Mutating a nanobody against ribosomal protein bL21

The surface this nanobody covers consists mostly of beta strands and their adjoining loops, with hydrophobic side chains lying among polar and charged ones. It belongs to large ribosomal subunit protein bL21 of Campylobacter jejuni. All structures and binding effects here are computed, not measured, and may be mistaken.

Target sequence: MYAIIKHSGKQYKVSVGDELKLDHFEAESKASIEVSEVLAINDKELKVGAPFVAGAKVVLEVINHGKDKKVVIYKKRRRKDSKLKRGFRRQFTRVVVKDIKA

Starting nanobody: QVQLVESGGGSVQAGGSLRLSCAASGVTSRIVLQGWFRQAPGKQREFVAAILLDEGKPYYADSVKGRFTITRDNAKNTMYLQMDSLKPEDTAVYYCNAFADEEDGVVRQYWGQGTQVTVSS

Here is the predicted structure of the unmutated complex.
Amino acid sequence: MYAIIKHSGKQYKVSVGDELKLDHFEAESKASIEVSEVLAINDKELKVGAPFVAGAKVVLEVINHGKDKKVVIYKKRRRKDSKLKRGFRRQFTRVVVKDIKA
Amino acid sequence: QVQLVESGGGSVQAGGSLRLSCAASGVTSRIVLQGWFRQAPGKQREFVAAILLDEGKPYYADSVKGRFTITRDNAKNTMYLQMDSLKPEDTAVYYCNAFADEEDGVVRQYWGQGTQVTVSS
């Protein structure tokens, strides 16, 4: 059994017990989040939404927040302009899938 | 990237048949689910049929079950919808759709441009 959900413009294939890194959102650890933007559910039978499966929800529990590893970016440039060595760290919210309600 | 191109739409009398095709190109080995949707004028887009690529098992909306058959030719990366016993209420723009796996549990949804099916009484 799995569902395809939409959160913050991205889609995820999820099963109960899966951990995900979602784009960061404000929430405390152990907070319960319901995702109603469910694009598909594959259980004993397949349901596919247009765009969302009516009445379907996926329940997530917030674990923590963090940042991905640094991405170093060089801008090839004049010596006077700093070769800016920048770290990009994409923020995420880690969650666990608690339930898939069809 | 996955690209989807529909073909086979047209006009037909009630009781007739049409076969729609959806050719997929690009990174097609990552497709996990394909399907057909339709949208009639003034109505919301509705599910028609889907096929799971790993099992090959088709699934249908109740309104088309027994009349429509979804199949896939894996060698051609092409999905088909055989539509038999067509009714005027089947008139709509038909869209093919695919979900393809990406990294970290992410999937991406792709849509075709649509093909018009018109069933006259």
């Amino acid at each position: 059994m799995y569902a395809i959900i939409k959160h913050s413009g991205k889609q995820y294939k999820v099963s109960v017990g899966d951990e995900l890194k979602l784009d960061h959102f404000e929430a405390e650890s152990k907070a319960s989040i319901e995702v109603s933007e469910v694009l598909a559910i594959n259980d004993k039978e397949l349901k596919v939404g247009a765009p969302f499966v009516a009445g379907a929800k996926v329940v997530l529990e917030v674990i923590n927040h963090g940042k991905d590893k640094k991405v170093v970016i060089y801008k090839k440039r004049r010596r006077k302009d700093s070769k800016l060595k920048r770290g990009f760290r994409r923020q995420f919210t880690r969650v666990v899938v608690k339930d898939i309600k069809a | 990237q996955v690209q989807l191109v529909e073909s086979g739409g047209g006009s037909v009398q009630a009781g007739g048949s049409l076969r729609l095709s959806c050719a997929a190109s690009g990174v097609t080995s990552r497709i996990v689910l394909q399907g057909w949707f339709r949208q009639a004028p003034g109505k919301q887009r509705e599910f028609v049929a889907a096929i799971l690529l790993d099992e090959g098992k088709p699934y249908y909306a109740d309104s088309v079950k027994g009349r429509f058959t979804i199949t896939r030719d894996n060698a051609k990366n092409t999905m088909y919808l055989q539509m038999d016993s067509l009714k005027p209420e089947d008139t709509a723009v038909y869209y093919c759709n695919a979900f393809a796996d990406e990294e970290d549990g992410v999937v991406r949804q792709y849509w075709g441009q649509g093909t018009q099916v018109t069933v006259s009484s």

Residues are numbered sequentially along each chain, not by an antibody scheme. Each candidate is compared with the parent sequence, meaning the best design so far.

1. What happens when binder aspartate 101, in CDR3, is mutated to glutamate? Result: Predicted affinity increases. Asp101 forms a salt bridge with target Lys13, and Glu101 keeps it while also packing against that lysine. The extra methylene probably gives the same charge a better reach. This candidate becomes the parent sequence.

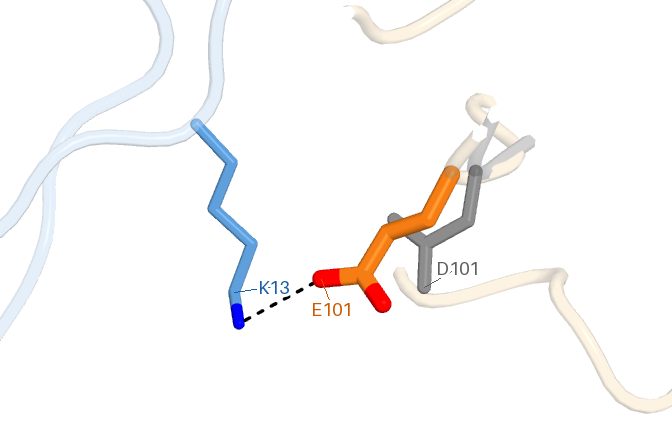
Aspartate 101 (gray) to glutamate (orange), with target Lys13 in blue. In every panel, a dashed line is a polar contact in that particular model; the text goes by what most predictions agree on, which may be fewer bonds.

2. How does mutating valine 106 to glutamate in CDR3 affect binding? Result: Predicted binding is greatly reduced. Val106 rests against target Tyr12, whereas Glu106 only grazes target Lys10, Gln11 and Tyr12, and contacts shift elsewhere. A carboxylate seems a poor substitute for a compact hydrophobic group here.

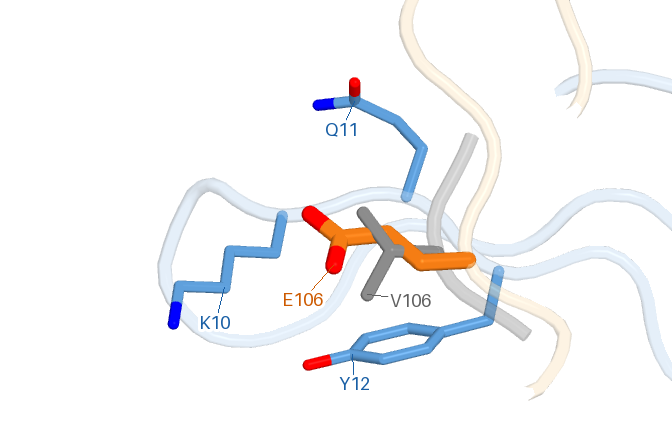
Valine 106 to glutamate, with target Lys10, Gln11 and Tyr12.

3. What about valine 106 to phenylalanine? Result: The mutation is computed to be strongly unfavorable. The nanobody can no longer be placed reliably, so there are no new contacts to interpret. Hydrophobicity alone is apparently not enough beside target Tyr12, and shape may matter too.

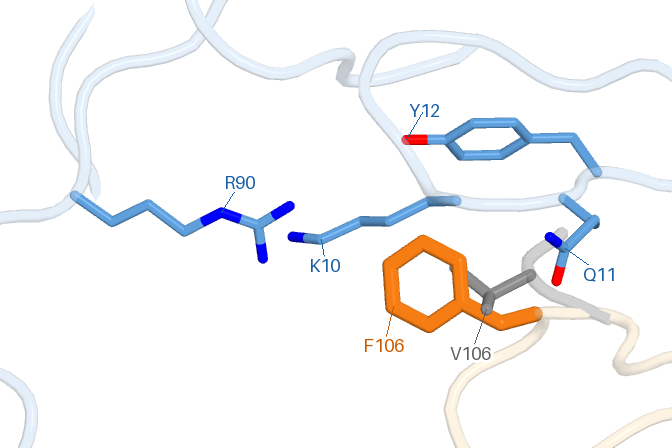
Valine 106 to phenylalanine, with target Lys10, Gln11, Tyr12 and Arg90.

4. What follows from mutating leucine 52 to tyrosine in CDR2? Result: Predicted affinity decreases sharply. Leu52 lies against target Asn42 and Leu46, but with tyrosine the model finds no dependable binding arrangement. A rigid aromatic ring may suit this spot less well than an aliphatic chain.

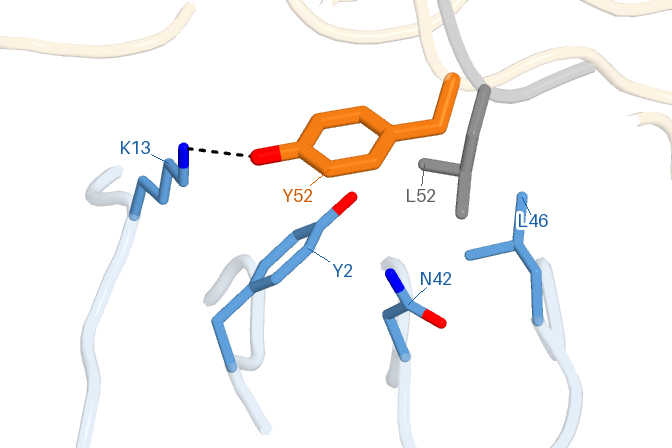
Leucine 52 to tyrosine, with target Tyr2, Lys13, Asn42 and Leu46.

5. How does glutamate 55 to phenylalanine, also in CDR2, fare? Result: It is predicted to weaken binding. Glu55 just brushes target Asn42, and Phe55 finds no lasting partner. Binder Lys57 loses its hydrogen bonds to target Asn42 and the Asp43 backbone, and binder Ala50 leaves target Val48. The ring may disturb the loop while adding nothing.

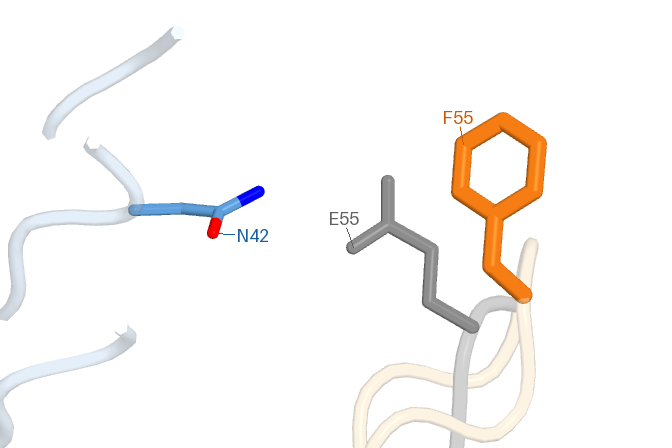
Glutamate 55 to phenylalanine, with target Asn42.

6. What is the effect of valine 106 to alanine in CDR3? Result: Predicted binding is much reduced. No trustworthy complex emerges, and a methyl group is plausibly too small to replace valine against target Tyr12. With glutamate and phenylalanine also disfavored, the position appears to need both valine's size and its nonpolar character.

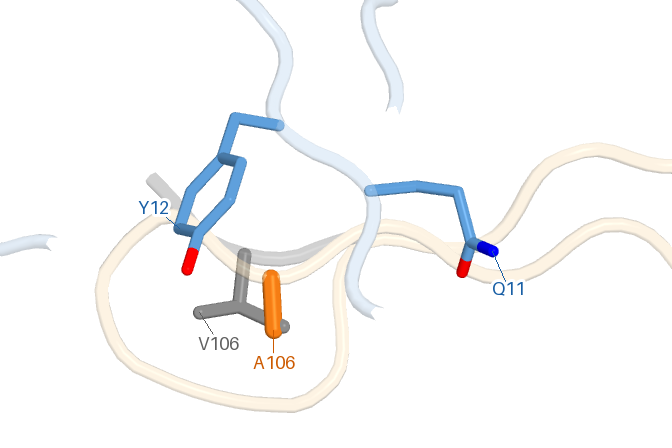
Valine 106 to alanine, with target Gln11 and Tyr12.

7. And the neighboring mutation, valine 107 to glycine? Result: Predicted affinity decreases steeply. Val107 makes a backbone hydrogen bond with target Gln11 and packs along target Gln11, Tyr12 and Lys13. With glycine, the binder's placement is uncertain. Glycine could form the same bond in principle, so lost packing and a floppier backbone are the likelier causes.

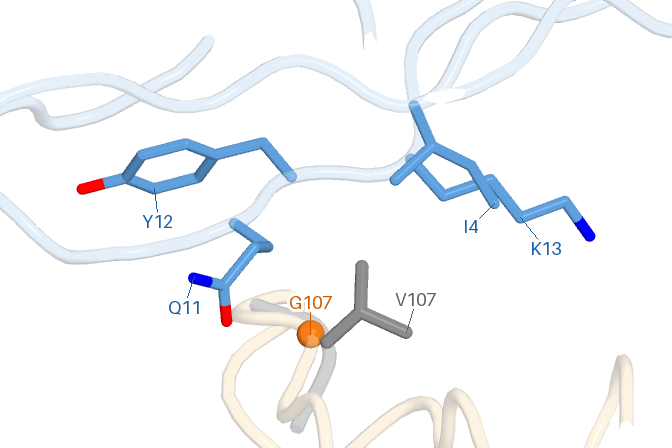
Valine 107 to glycine, with target Ile4, Gln11, Tyr12 and Lys13.

8. What does tyrosine 59 to methionine do in CDR2? Result: Predicted binding is essentially unchanged. Both side chains cover target Leu46, Lys47 and Val48, suggesting that a long, flexible nonpolar chain can stand in for the ring. The parent sequence keeps tyrosine.

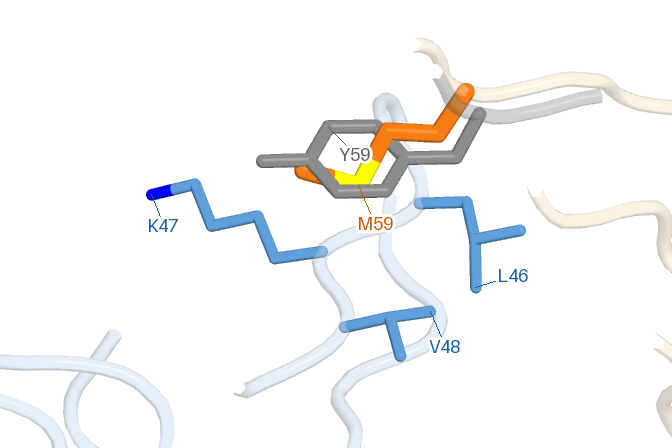
Tyrosine 59 to methionine, with target Leu46, Lys47 and Val48.

9. How about tyrosine 59 to isoleucine? Result: This is computed to be unfavorable. Ile59 touches the same three target residues, but binder Ala50 loses target Val48 and binder Lys57 loses both hydrogen bonds. Branching close to the backbone, absent in tyrosine and methionine, may alter how CDR2 sits.

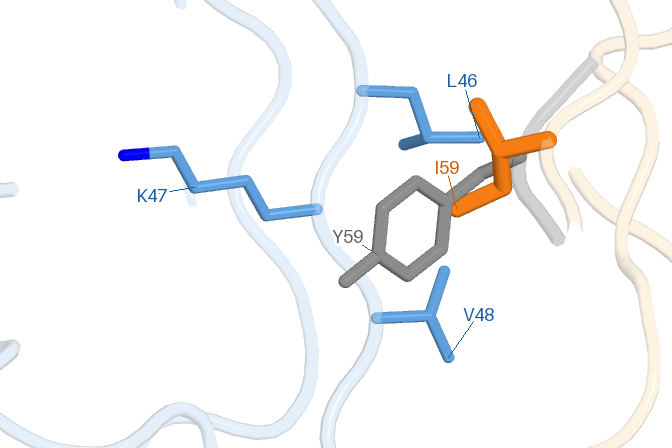
Tyrosine 59 to isoleucine, with target Leu46, Lys47 and Val48.

10. What comes of mutating glycine 105 to histidine in CDR3? Result: Predicted binding is improved. Gly105 offers only a backbone hydrogen bond to target Lys13. His105 retains it and lays its side chain against target Asp18 and Leu20. Binder Val32 also gains contact with target Tyr2 and Lys13, while binder Glu101 stops packing against that lysine. The gain probably reflects covering surface that glycine cannot reach. His105 joins Glu101 in the parent sequence.

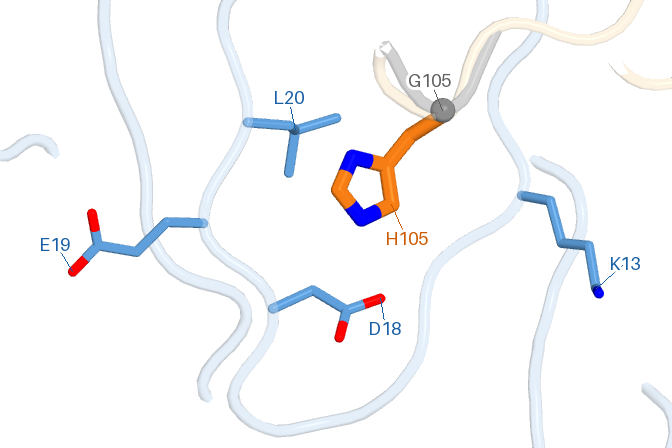
Glycine 105 to histidine, with target Lys13, Asp18, Glu19 and Leu20.

11. How does binding respond to leucine 52 to valine in CDR2? Result: Predicted affinity stays about level. The shorter Val52 keeps target Leu46 but gives up target Asn42, and the hydrogen bonds from binder Lys57 disappear. The hydrophobic contact seems to matter more than these polar ones. The mutation is not carried forward.

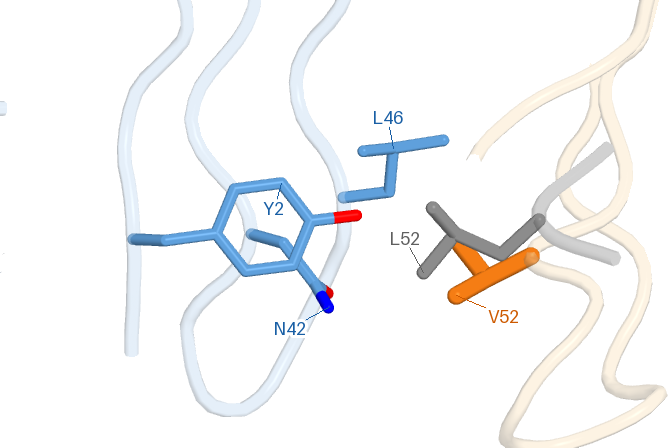
Leucine 52 to valine, with target Tyr2, Asn42 and Leu46.

12. What if binder alanine 50, in CDR2, is mutated to glycine? Result: Predicted affinity decreases. The alanine methyl touches target Val48, while glycine makes no consistent contact. Removing it likely leaves a small gap and loosens the backbone.

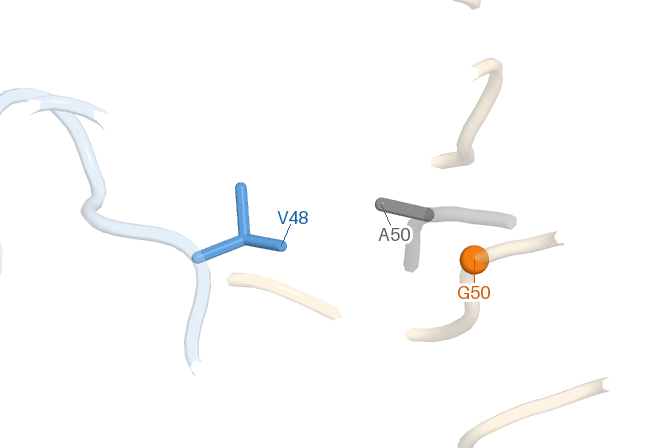
Alanine 50 to glycine, with target Val48.

13. What is the outcome of leucine 33 to isoleucine in CDR1? Result: The mutation is computed to be roughly neutral. Either isomer packs against target Leu46, and the gains and losses elsewhere appear to balance. The parent sequence retains leucine.

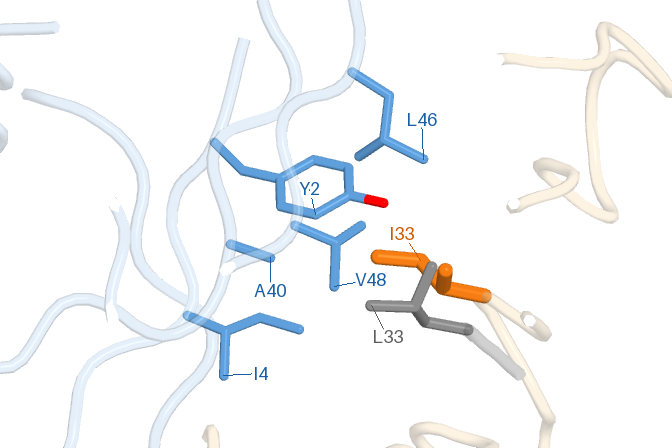
Leucine 33 to isoleucine, with target Tyr2, Ile4, Ala40, Leu46 and Val48.

14. How does binder alanine 50 to isoleucine fare? Result: It is predicted to weaken binding greatly. Ile50 reaches target Leu46 as well as Val48, but binder Val32 loses target Tyr2 and Lys13. The contacts alone do not explain so large a drop. Since glycine is also disfavored, the space may fit a methyl group and little more.

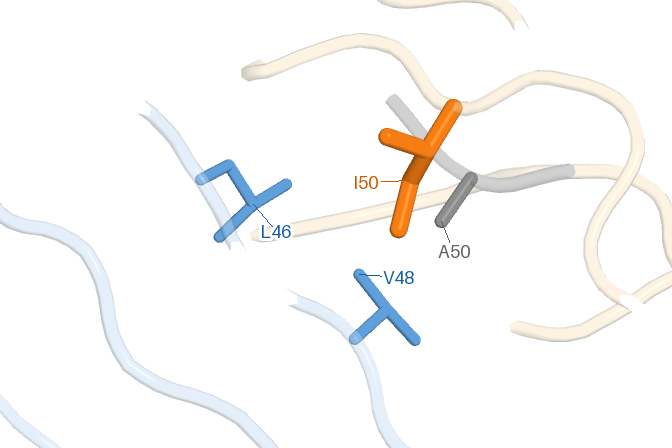
Alanine 50 to isoleucine, with target Leu46 and Val48.

15. What happens with phenylalanine 99 to isoleucine in CDR3? Result: Predicted binding is about the same. Phe99 spans target Ile4 and Leu39, whereas Ile99 meets only Ile4. An aromatic ring therefore seems optional, though the parent sequence keeps it.

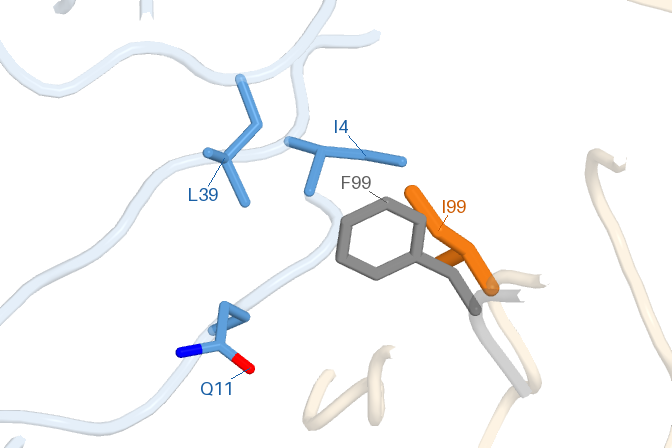
Phenylalanine 99 to isoleucine, with target Ile4, Gln11 and Leu39.

16. What about leucine 33 to alanine in CDR1? Result: Predicted binding is reduced. Ala33 no longer holds contact with target Leu46, and binder Leu52 loses that residue too. Given that isoleucine is tolerated, the position probably needs a hydrophobic side chain long enough to reach it.

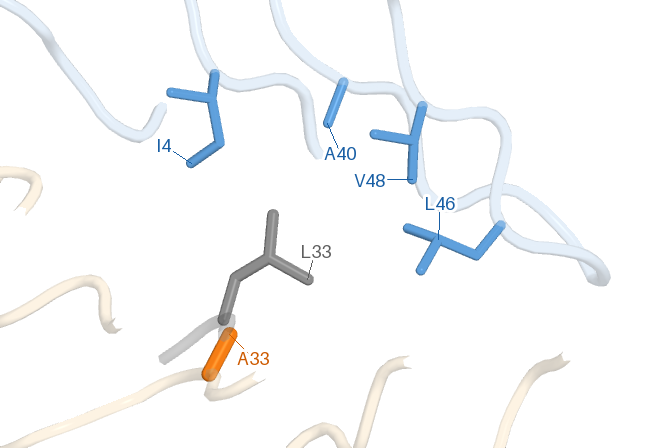
Leucine 33 to alanine, with target Ile4, Ala40, Leu46 and Val48.

17. What does leucine 52 to tryptophan do in CDR2? Result: The change is computed to be unfavorable. Trp52 keeps target Asn42 and Leu46 and adds target Tyr2 and Ile4, while binder Asp54 gains a salt bridge to target Lys13. Binder Val32 and Lys57 lose contacts, however. An aromatic ring again seems to fit poorly despite touching more surface, although size cannot be the whole reason, because the smaller tyrosine costs more.

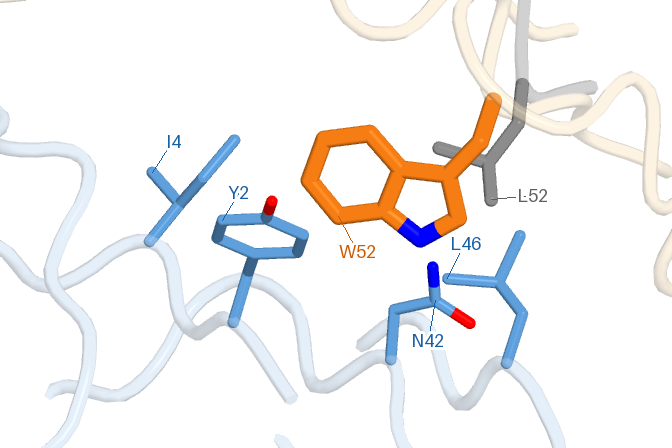
Leucine 52 to tryptophan, with target Tyr2, Ile4, Asn42 and Leu46.

18. What is the effect of valine 32 to arginine in CDR1? Result: Predicted affinity hardly moves. Val32 sits against target Tyr2 and Lys13, while Arg32 has no stable target partner. Those contacts may be dispensable, or offset as binder Phe37 meets target Val48 and binder Tyr59 meets target Glu45. The parent sequence stands.

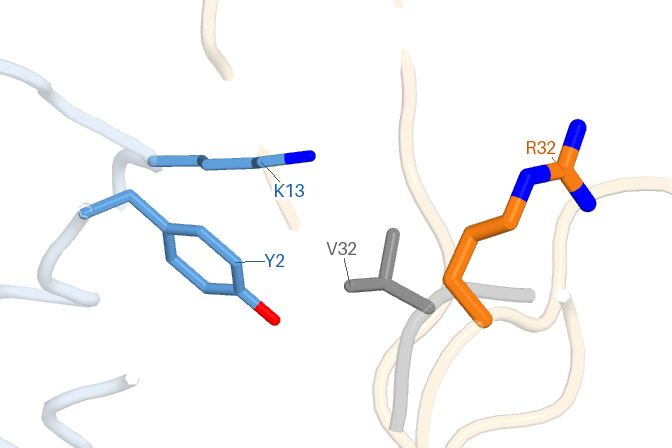
Valine 32 to arginine, with target Tyr2 and Lys13.

The best design overall is candidate 10, which combines aspartate 101 to glutamate with glycine 105 to histidine. Its predicted binding is greatly improved over the start, and its interface is modelled with confidence.

Final sequence: QVQLVESGGGSVQAGGSLRLSCAASGVTSRIVLQGWFRQAPGKQREFVAAILLDEGKPYYADSVKGRFTITRDNAKNTMYLQMDSLKPEDTAVYYCNAFAEEEDHVVRQYWGQGTQVTVSS

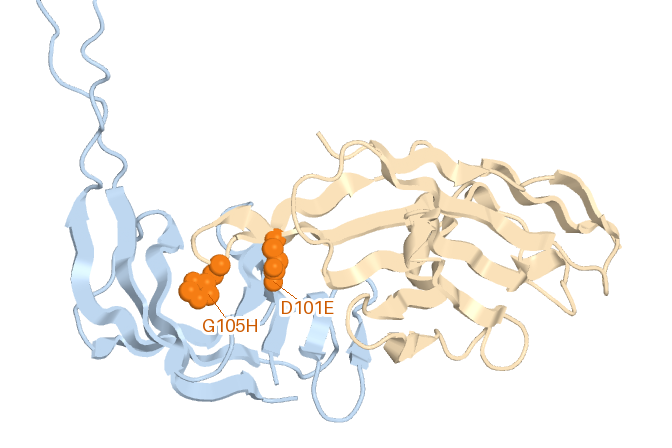
The final complex, with the target pale blue, the binder pale orange, and binder Glu101 and His105 as orange spheres.

What does this target want from a binder? The predictions favor a CDR3 that runs along target Gln11 to Lys13, held by backbone hydrogen bonds from binder positions 105 and 107. They favor valine at 106 and 107 against target Tyr12, glutamate at 101 to pair with target Lys13, and histidine at 105 to cover target Asp18 and Leu20.

Around target Leu46 and Val48, they favor nonpolar binder residues of matched size: leucine or isoleucine at 33, alanine at 50, leucine or valine at 52, and tyrosine or methionine at 59. The binder's framework Phe47 also touches this patch but is untested. Binder positions 32 and 99 each tolerate the one substitution tried, and the Lys57 hydrogen bonds can be lost without a clear predicted cost.

The predictions argue most strongly against replacing binder Val106 or Val107, putting isoleucine at 50, or putting tyrosine at 52. They also disfavor tryptophan at 52, phenylalanine at 55, isoleucine at 59, and trimming the side chains at 33 or 50. On this surface, fit appears to count for more than added contacts.